User: The target is an ArsR family bacterial regulatory protein from Maritimibacter: MTAPDNRTLDLFEALGHPLRLRMVEMMAAVDDLACTTLEAELPIAKSTISYHVKILSQAGLIDVRRDGRWFNYRLRRDVLKDQLTDFAASLDQPRAASDARYSPAGAAGKRAG

The starting binder is a 122-residue nanobody: QVQLQESGGGLVQAGGSLRLSCAASGNISKDALLGWYRQAPGKEREFVASINGDGSTDYADSVKGRFTISRDNAKNTVYLQMNSLKPEDTAVYYCAVGFGLYGRRERRYPYWGQGTQVTVSS

Co-folded model of the target and the binder:
């Protein structure tokens, strides 16, 4: 696993493509998704599907399981949920009350004549 | 492979009731968004009802109080109980499976059934 900043970048790079986001949405609705379902529902070549699946897998967002000659995909929904929740929670961190880099606008700095 | 099969449609007199079922052949997530849509001849497909993984429901205004959506995760089945049926409820009813919290958006549903006809005679 990469450092937390790298994992966040990998997450957004993996999801920042319309086809991959659509594939994740299809996987999210089911426990396991057969590769043939992606092929039937997406108007793209099998090799393009494989390319995008590999990107999702390398980002750690899906598990790939071989079932004979077929692949099945499972969204690692707890991983995805935890990463998005962690990112969102970082935006809710309280501002430091003693952060002197920011000062209030106001009378202390006013020079009205 | 996800396949959805609606059943329970048919012809019913106005004021009557029908219960639609939609069985999935795949492993639908317990957190999946399940929905019913309908399409009358010459009209666009419209939202009827949805149920989230946590059991929260939403209904189109035209059916609220008359229709009830429910799910049975053990059976991979979603239901639509339709009471006090009106001629304007006549349509092909589609079940759909998707993800998220907001069931009024068709784009939330990658999987759709073939539909079952409901005809309400006056």
């Amino acid at each position: 696993m990469t450092a937390p900043d790298n994992r966040t970048l990998d997450l957004f790079e993996a999801l920042g493509h319309p086809l991959r986001l659509r594939m994740v949405e299809m996987m999210a609705a089911v426990d396991d998704l057969a590769c043939t379902t992606l092929e039937a529902e997406l108007p793209i070549a099998k090799s393009t599907i494989s390319y995008h699946v590999k990107i999702l897998s390398q980002a750690g967002l899906i598990d790939v399981r071989r079932d004979g000659r077929w692949f099945n995909y499972r969204l690692r929904r707890d991983v995805l949920k935890d990463q998005l929740t962690d990112f969102a929670a970082s935006l809710d961190q309280p501002r430091a009350a003693s952060d002197a880099r920011y000062s209030p606008a106001g009378a202390a700095g006013k020079r009205a004549g | 492979q996800v396949q959805l099969q609606e059943s329970g449609g048919g012809l019913v007199q106005a004021g009557g009731s029908l219960r639609l079922s939609c069985a999935a052949s795949g492993n639908i997530s317990k957190d999946a968004l399940l929905g019913w849509y309908r399409q009358a001849p010459g009209k666009e497909r419209e939202f009827v009802a949805s149920i989230n993984g946590d059991g929260s429901t939403d209904y189109a205004d035209s059916v609220k109080g008359r229709f009830t959506i429910s799910r049975d995760n053990a059976k991979n089945t979603v239901y639509l109980q339709m009471n006090s049926l009106k001629p304007e409820d006549t349509a092909v009813y589609y079940c759909a499976v998707g993800f998220g919290l907001y069931g009024r958006r068709e784009r939330r549903y990658p999987y759709w059934g073939q539909g079952t006809q409901v005809t309400v005679s006056s």

How does it sit on the target?

Advisor: Every structure and binding outcome here is a computer prediction, with nothing measured. Numbering runs sequentially along each chain, not by an antibody scheme.

The nanobody meets a target helix and the loop after it. In CDR1, Asn27 pairs its backbone with that of target Asp31 and rests against it. Ser29 makes a backbone hydrogen bond with target Ala29 and touches target Val30, while Ala32 sits against target Ala29. In CDR3, Phe99 lies on target Glu25 and Ala28, and Pro110 on target Met26. Tyr111 hydrogen-bonds to the Met26 backbone and covers target Met26, Ala29 and Val30.

This design is the first incumbent, the running best against which a variant is judged.

User: Is complex formation favoured or disfavoured by N27F/A32G/P110M?

Advisor: Disfavoured, in the prediction. The original residues touch target Asp31, Ala29 and Met26 respectively, and the variant has no dependable placement. With both loops altered, no single substitution can be blamed. The starting design stays.

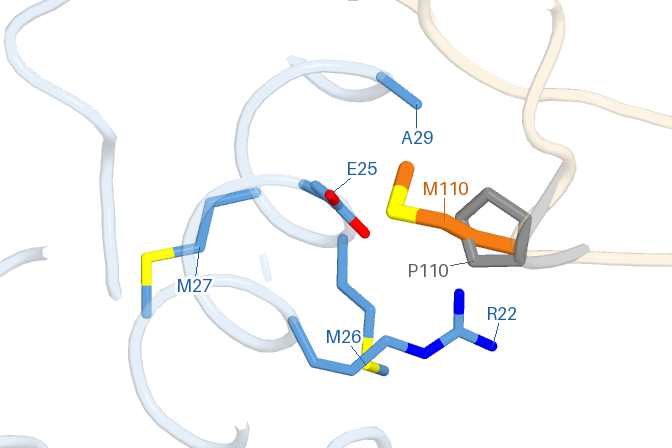
P110M laid onto the earlier pose near target Arg22, Glu25 and Met26, with the old side chain gray, the new one orange and target residues blue. The close-ups each come from a single predicted structure, whose polar contacts are dashed; the description keeps to bonds found in a majority of the models.

User: How's binding affected by G53S/Y102F?

Advisor: It isn't, really, as modelled, so neither substitution is kept. Position 53 in CDR2 and position 102 in CDR3 make no lasting target contact before or after. Elsewhere, binder Asn27 gains a hydrogen bond to the target Asp32 backbone, while binder Ala32 loses touch with target Ala29.

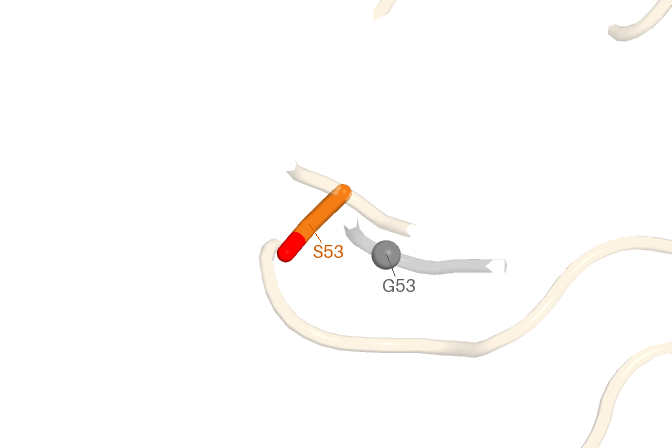
G53S, with no target residue near enough to draw.

User: Does F99M improve complementarity at the interface?

Advisor: No, predicted binding worsens, and Phe99 stays. Its ring lies against target Glu25 and Ala28, whereas the methionine variant cannot be placed reliably. A flat, rigid ring may cover that helix surface better than a flexible chain.

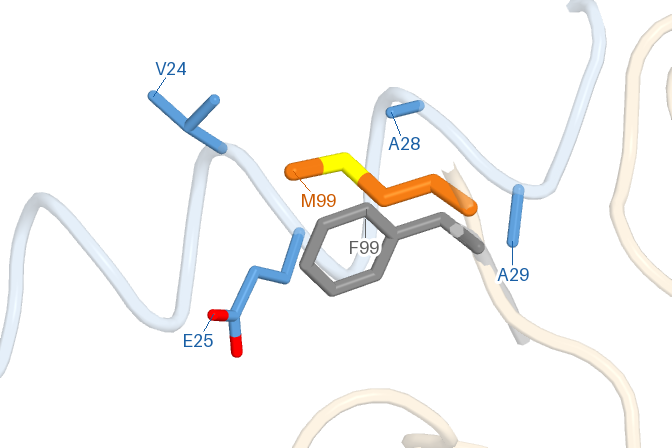
F99M beside target Val24, Glu25, Ala28 and Ala29.

User: Suppose N27D/F99N/Y111R were present. Would the binder be poorer or better?

Advisor: Far poorer, by prediction, and the variant is dropped. No clear pose emerges. It removes both aromatic rings covering the target from Glu25 to Val30 and puts a negative charge near target Asp31. Either could hurt.

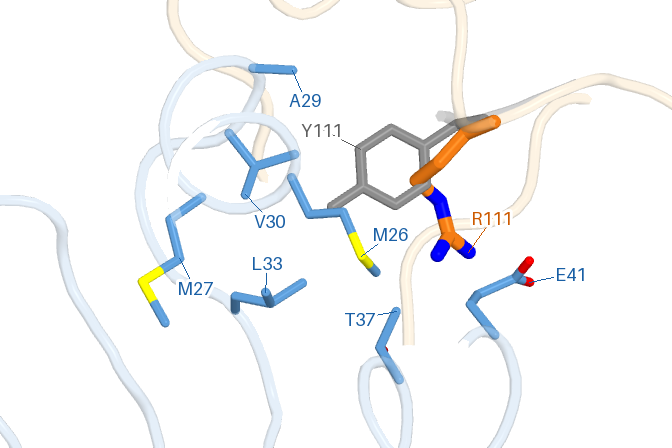
Y111R laid onto the earlier pose, near target Met26, Val30 and Glu41.

User: Categorise N27Y: affinity-enhancing, affinity-reducing or affinity-neutral.

Advisor: Strongly affinity-reducing, as computed, so Asn27 stays. Its backbone bond to target Asp31 gives way to an uncertain pose. Tyrosine has the same backbone groups, so perhaps its bulky ring fits poorly beside the target loop.

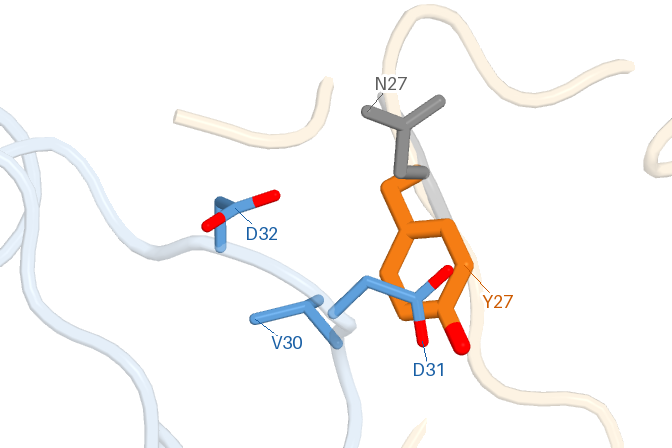
N27Y laid onto the earlier pose, near target Val30, Asp31 and Asp32.

User: Is complex formation favoured or disfavoured by S29L/A32S/P110T?

Advisor: Heavily disfavoured in the prediction, and the incumbent stands. Leucine adds bulk by target Val30, while serine and threonine bring hydroxyls to nonpolar contacts with target Ala29 and Met26. Without a trustworthy pose, these are only possible causes.

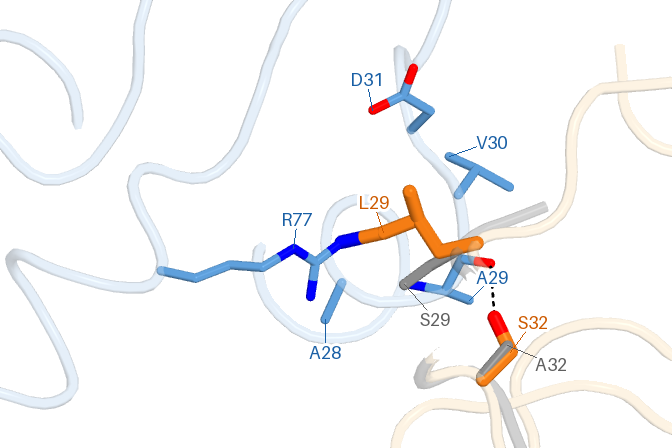
S29L and A32S near target Ala29, Val30, Asp31 and Arg77.

User: How's binding affected by S29F/F99L/R107A?

Advisor: Very negatively, as modelled, so nothing carries forward. A large ring replaces the small serine by target Val30, the ring on target Glu25 and Ala28 goes, and so does an arginine that grazes target Arg22 and Glu25. The variant finds no settled position, and the effects cannot be separated.

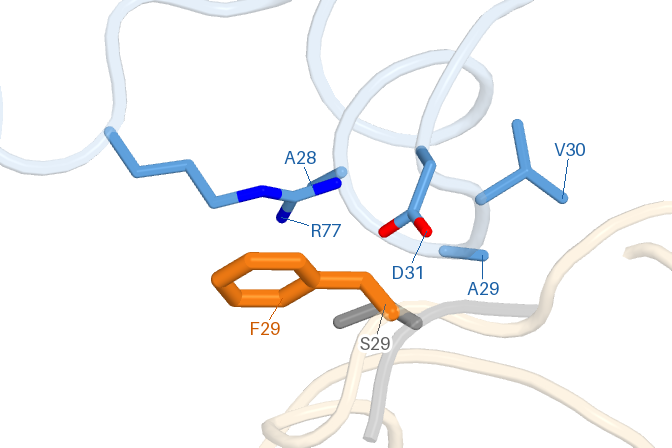
S29F near target Ala29, Val30, Asp31 and Arg77.

User: Does G26T/N27R/S29N improve complementarity with the target?

Advisor: Yes, predicted binding improves greatly, and this becomes the incumbent. Thr26 rests on target Val30, where glycine made no steady contact. Arg27 keeps the backbone bond and packing with target Asp31. Asn29 keeps serine's contacts with target Ala29 and Val30, leans on target Arg77, and adds hydrogen bonds to Asp31 and Arg77.

An amide can both donate and accept hydrogen bonds, which plausibly suits this acidic and basic pair, and arginine may complement the acidic loop. The substitutions arrive together, so they share the credit.

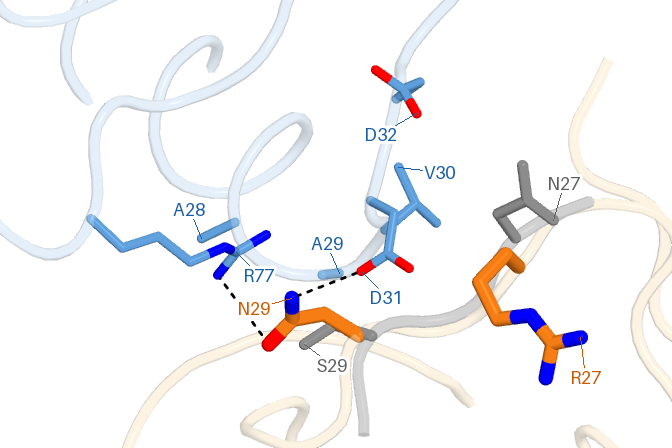
S29N and N27R near target Val30, Asp31, Asp32 and Arg77.

User: Suppose Y111W were added. Would the binder be poorer or better?

Advisor: Poorer, by prediction, so the incumbent keeps Tyr111. Tryptophan retains the hydrogen bond and packing with target Met26 but leaves target Ala29 for Leu33, Thr37 and Glu41. Binder Phe99 also picks up target Glu25. These contacts do not readily explain the decline.

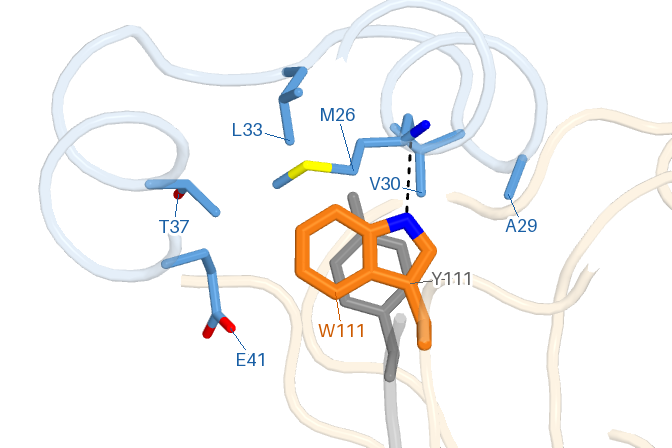
Y111W among target Met26, Ala29, Leu33, Thr37 and Glu41.

User: Is I28R affinity-enhancing, affinity-reducing or affinity-neutral?

Advisor: Sharply affinity-reducing, as computed, with no reliable pose, so Ile28 stays. It only brushes target Ala29, Val30 and Asp31, but it lies between the two binder residues that pair with the target's backbone. It may support the shape of CDR1 in a way a long, charged side chain cannot.

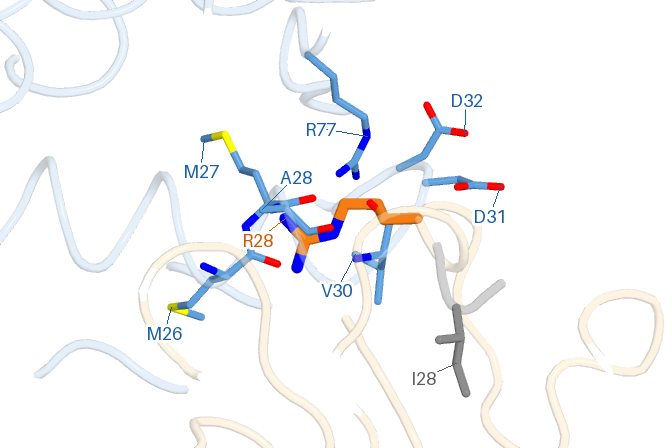
I28R laid onto the earlier pose, near target Val30, Asp31 and Asp32.

User: Is complex formation favoured or disfavoured by I28L/A32M?

Advisor: Strongly disfavoured in the prediction, and neither is kept. Leucine changes the branching at the lightly contacting position 28, and methionine needs more room than alanine against target Ala29. Either might unsettle CDR1, though the pose is too uncertain to tell.

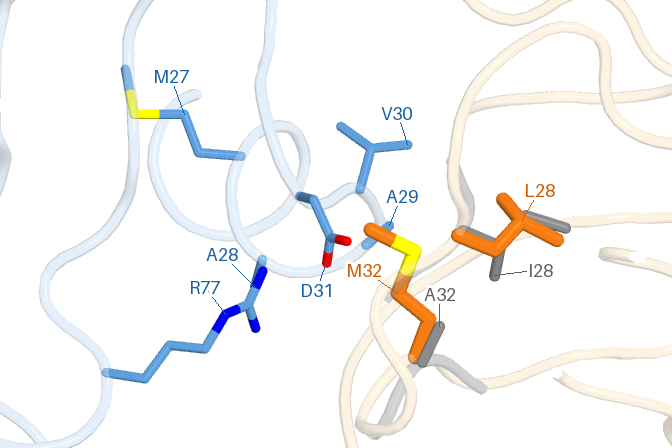
A32M and I28L laid onto the earlier pose, near target Ala29, Val30 and Asp31.

User: How's binding affected by R27L/I28W/N29L?

Advisor: Very negatively, as modelled, and the incumbent holds. The variant has no convincing placement. Leucine cannot reproduce the side-chain hydrogen bonding of Asn29, and a wholly hydrophobic stretch is probably a poor partner for target Asp31 and Arg77. Tryptophan's bulk may contribute too.

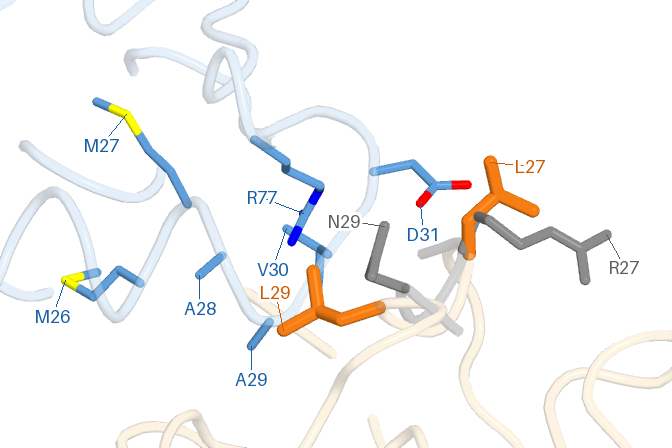
N29L and R27L laid onto the earlier pose, near target Val30, Asp31 and Arg77.

User: Does R27N/N29S/F99Y improve complementarity?

Advisor: No, predicted binding becomes much worse, and the variant is set aside. It restores the starting residues facing target Asp31 and Arg77 and adds a hydroxyl to the ring on target Ala28. No firm pose shows which matters most.

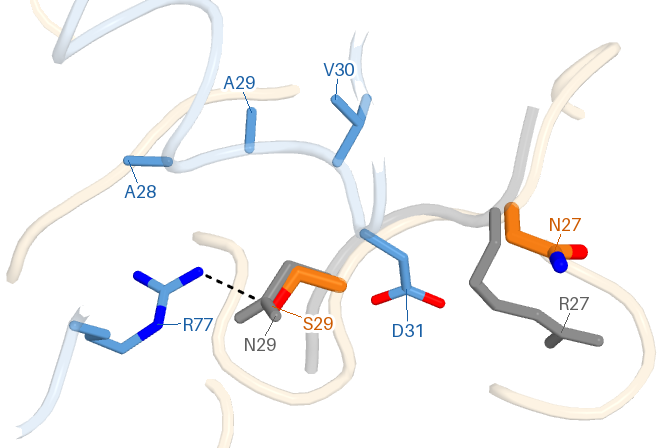
N29S and R27N near target Ala29, Asp31 and Arg77.

User: Suppose R27N/N29S/Y109F were present instead. Would the binder be poorer or better?

Advisor: Far poorer than the incumbent, by prediction, so it is not adopted. Both CDR1 backbone bonds survive, and Ser29 hydrogen-bonds to target Arg77, but asparagine's bond to target Asp31 and its packing on Arg77 are gone. Phe109 just grazes target Arg22, where tyrosine had no steady contact.

Thr26 is still present, which suggests that it is not sufficient alone and that Arg27, Asn29 or both matter.

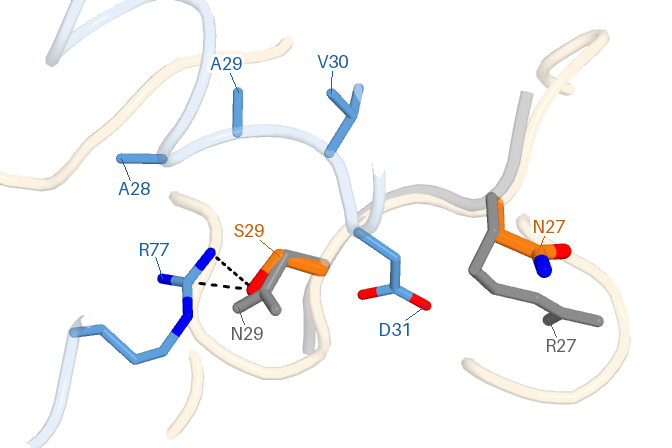
N29S and R27N beside target Val30, Asp31 and Arg77.

User: Categorise R108Q/P110I: affinity-enhancing, affinity-reducing or affinity-neutral.

Advisor: Affinity-enhancing, as computed, making this the new incumbent. Proline touches only target Met26, while Ile110 spreads across target Arg22, Glu25 and Met26. Its branched hydrocarbon probably suits the methionine and the carbon stems of the charged residues. Gln108 gives up arginine's faint contact with Glu25. The contacts point to isoleucine, but no variant isolates it.

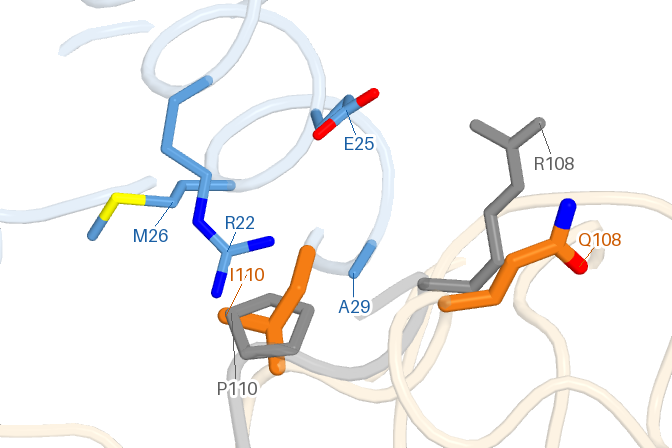
P110I and R108Q near target Arg22, Glu25 and Met26.

User: Is complex formation favoured or disfavoured by T26S?

Advisor: Neither; predicted formation is about the same, and Thr26 stays. Without threonine's methyl group, serine only skims target Val30 and Asp32. Binder Asn29 picks up its hydrogen bond to target Arg77, which comes and goes between models. Close packing at binder position 26 seems dispensable.

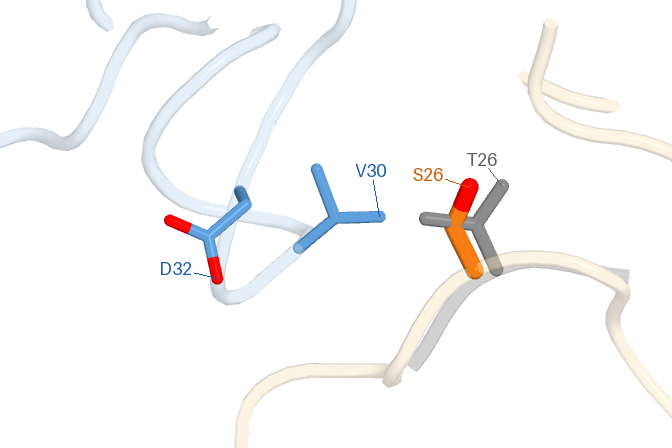
T26S beside target Val30 and Asp32.

User: How's binding affected by Y111W on the present incumbent?

Advisor: Positively, as modelled, and it is carried forward. Tyrosine's bond to the target Met26 backbone and its contact with target Ala29 go. Tryptophan instead lies on target Met26, Val30 and Leu33 and hydrogen-bonds to target Glu41, a natural arrangement for a broad ring with an NH donor.

The same substitution hurts before R108Q/P110I is in place, so those neighbours may let the ring settle differently.

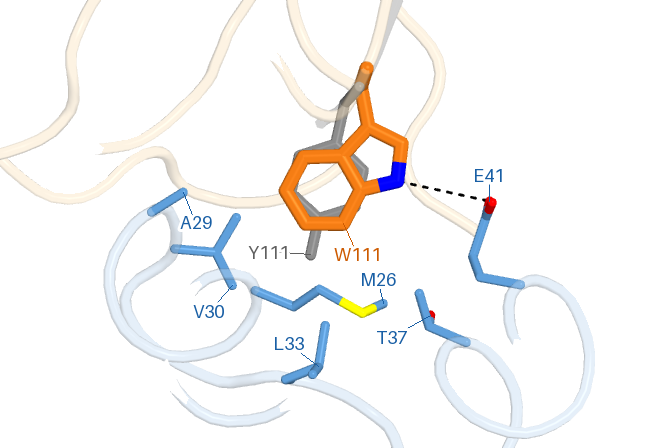
Y111W among target Met26, Val30, Leu33 and Glu41.

User: Does K30N/G98M improve complementarity?

Advisor: No, predicted binding worsens greatly, and both are discarded. Binder Lys30 has no steady target contact, and Gly98 only just reaches target Ala29. The variant cannot be placed with confidence. Position 98 may lack room for a side chain, though an indirect role for the lysine is possible.

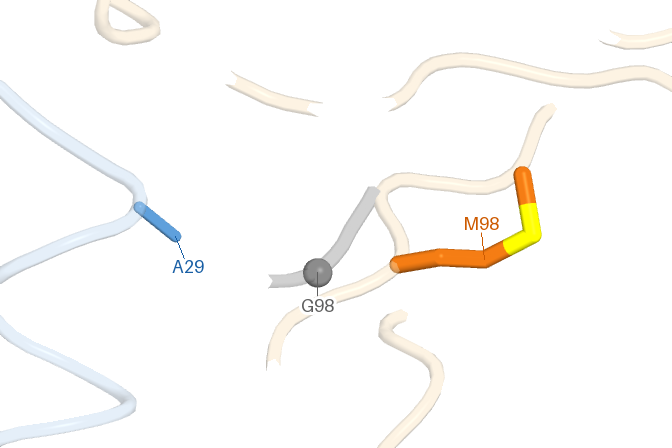
G98M beside target Ala29.

User: Suppose A32V/G98Y were present. Would the binder be poorer or better?

Advisor: Far poorer, by prediction, with no settled pose, so the incumbent remains. Binder Ala32 rests on target Ala29, and Gly98 grazes the same residue. Enlarging both may hold the nanobody off the helix or distort its loops.

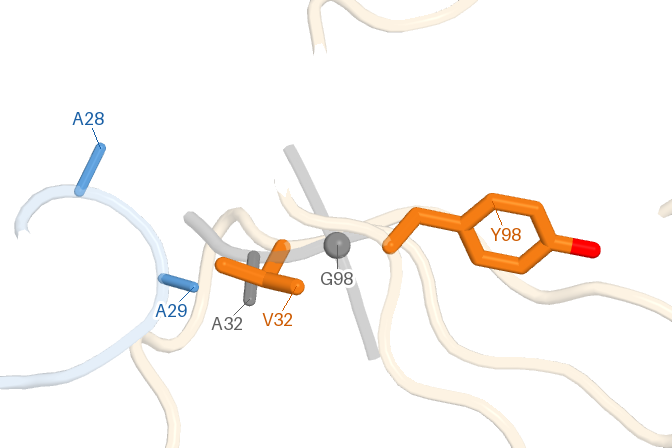
A32V and G98Y near target Ala28 and Ala29.

User: Which design comes out best overall?

Advisor: The one carrying G26T/N27R/S29N/R108Q/P110I/Y111W: QVQLQESGGGLVQAGGSLRLSCAASTRINKDALLGWYRQAPGKEREFVASINGDGSTDYADSVKGRFTISRDNAKNTVYLQMNSLKPEDTAVYYCAVGFGLYGRRERQYIWWGQGTQVTVSS

It is predicted to bind far better than the start. Its interface is confidently modelled and also includes a backbone hydrogen bond from framework Gln1 to target Thr37.

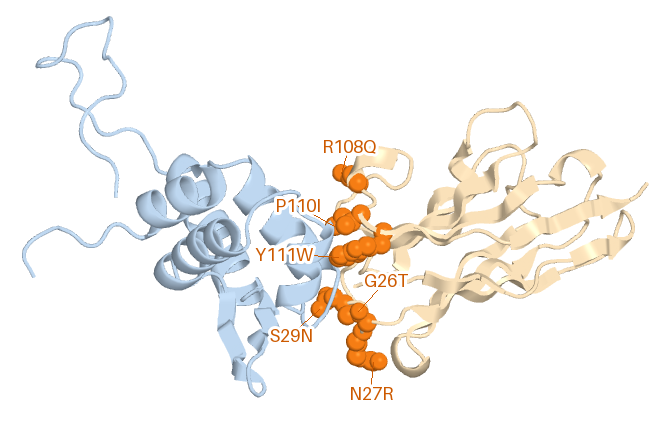
The whole final complex, with the target pale blue, the binder pale orange and side chains that differ from the start as orange spheres.

User: What does this target want from a binder?

Advisor: The predictions favour a CDR1 that pairs its backbone with target Ala29 and Asp31 and offers polar side chains there. Binder Arg27 and Asn29 do best together, with the amide bridging target Asp31 and Arg77. Threonine or serine serves at position 26.

In CDR3 they favour hydrophobic coverage: Phe99 on target Ala28, Ile110 across target Arg22, Glu25 and Met26, and Trp111 on target Met26, Val30 and Leu33, with a hydrogen bond to Glu41. That tryptophan helps only in the design that already has R108Q/P110I.

They disfavour tyrosine at binder position 27, arginine in place of Ile28 and methionine in place of Phe99. Hydrophobic residues at 29 and larger side chains at Ala32 or Gly98 also look best avoided, although that evidence comes only from combined substitutions.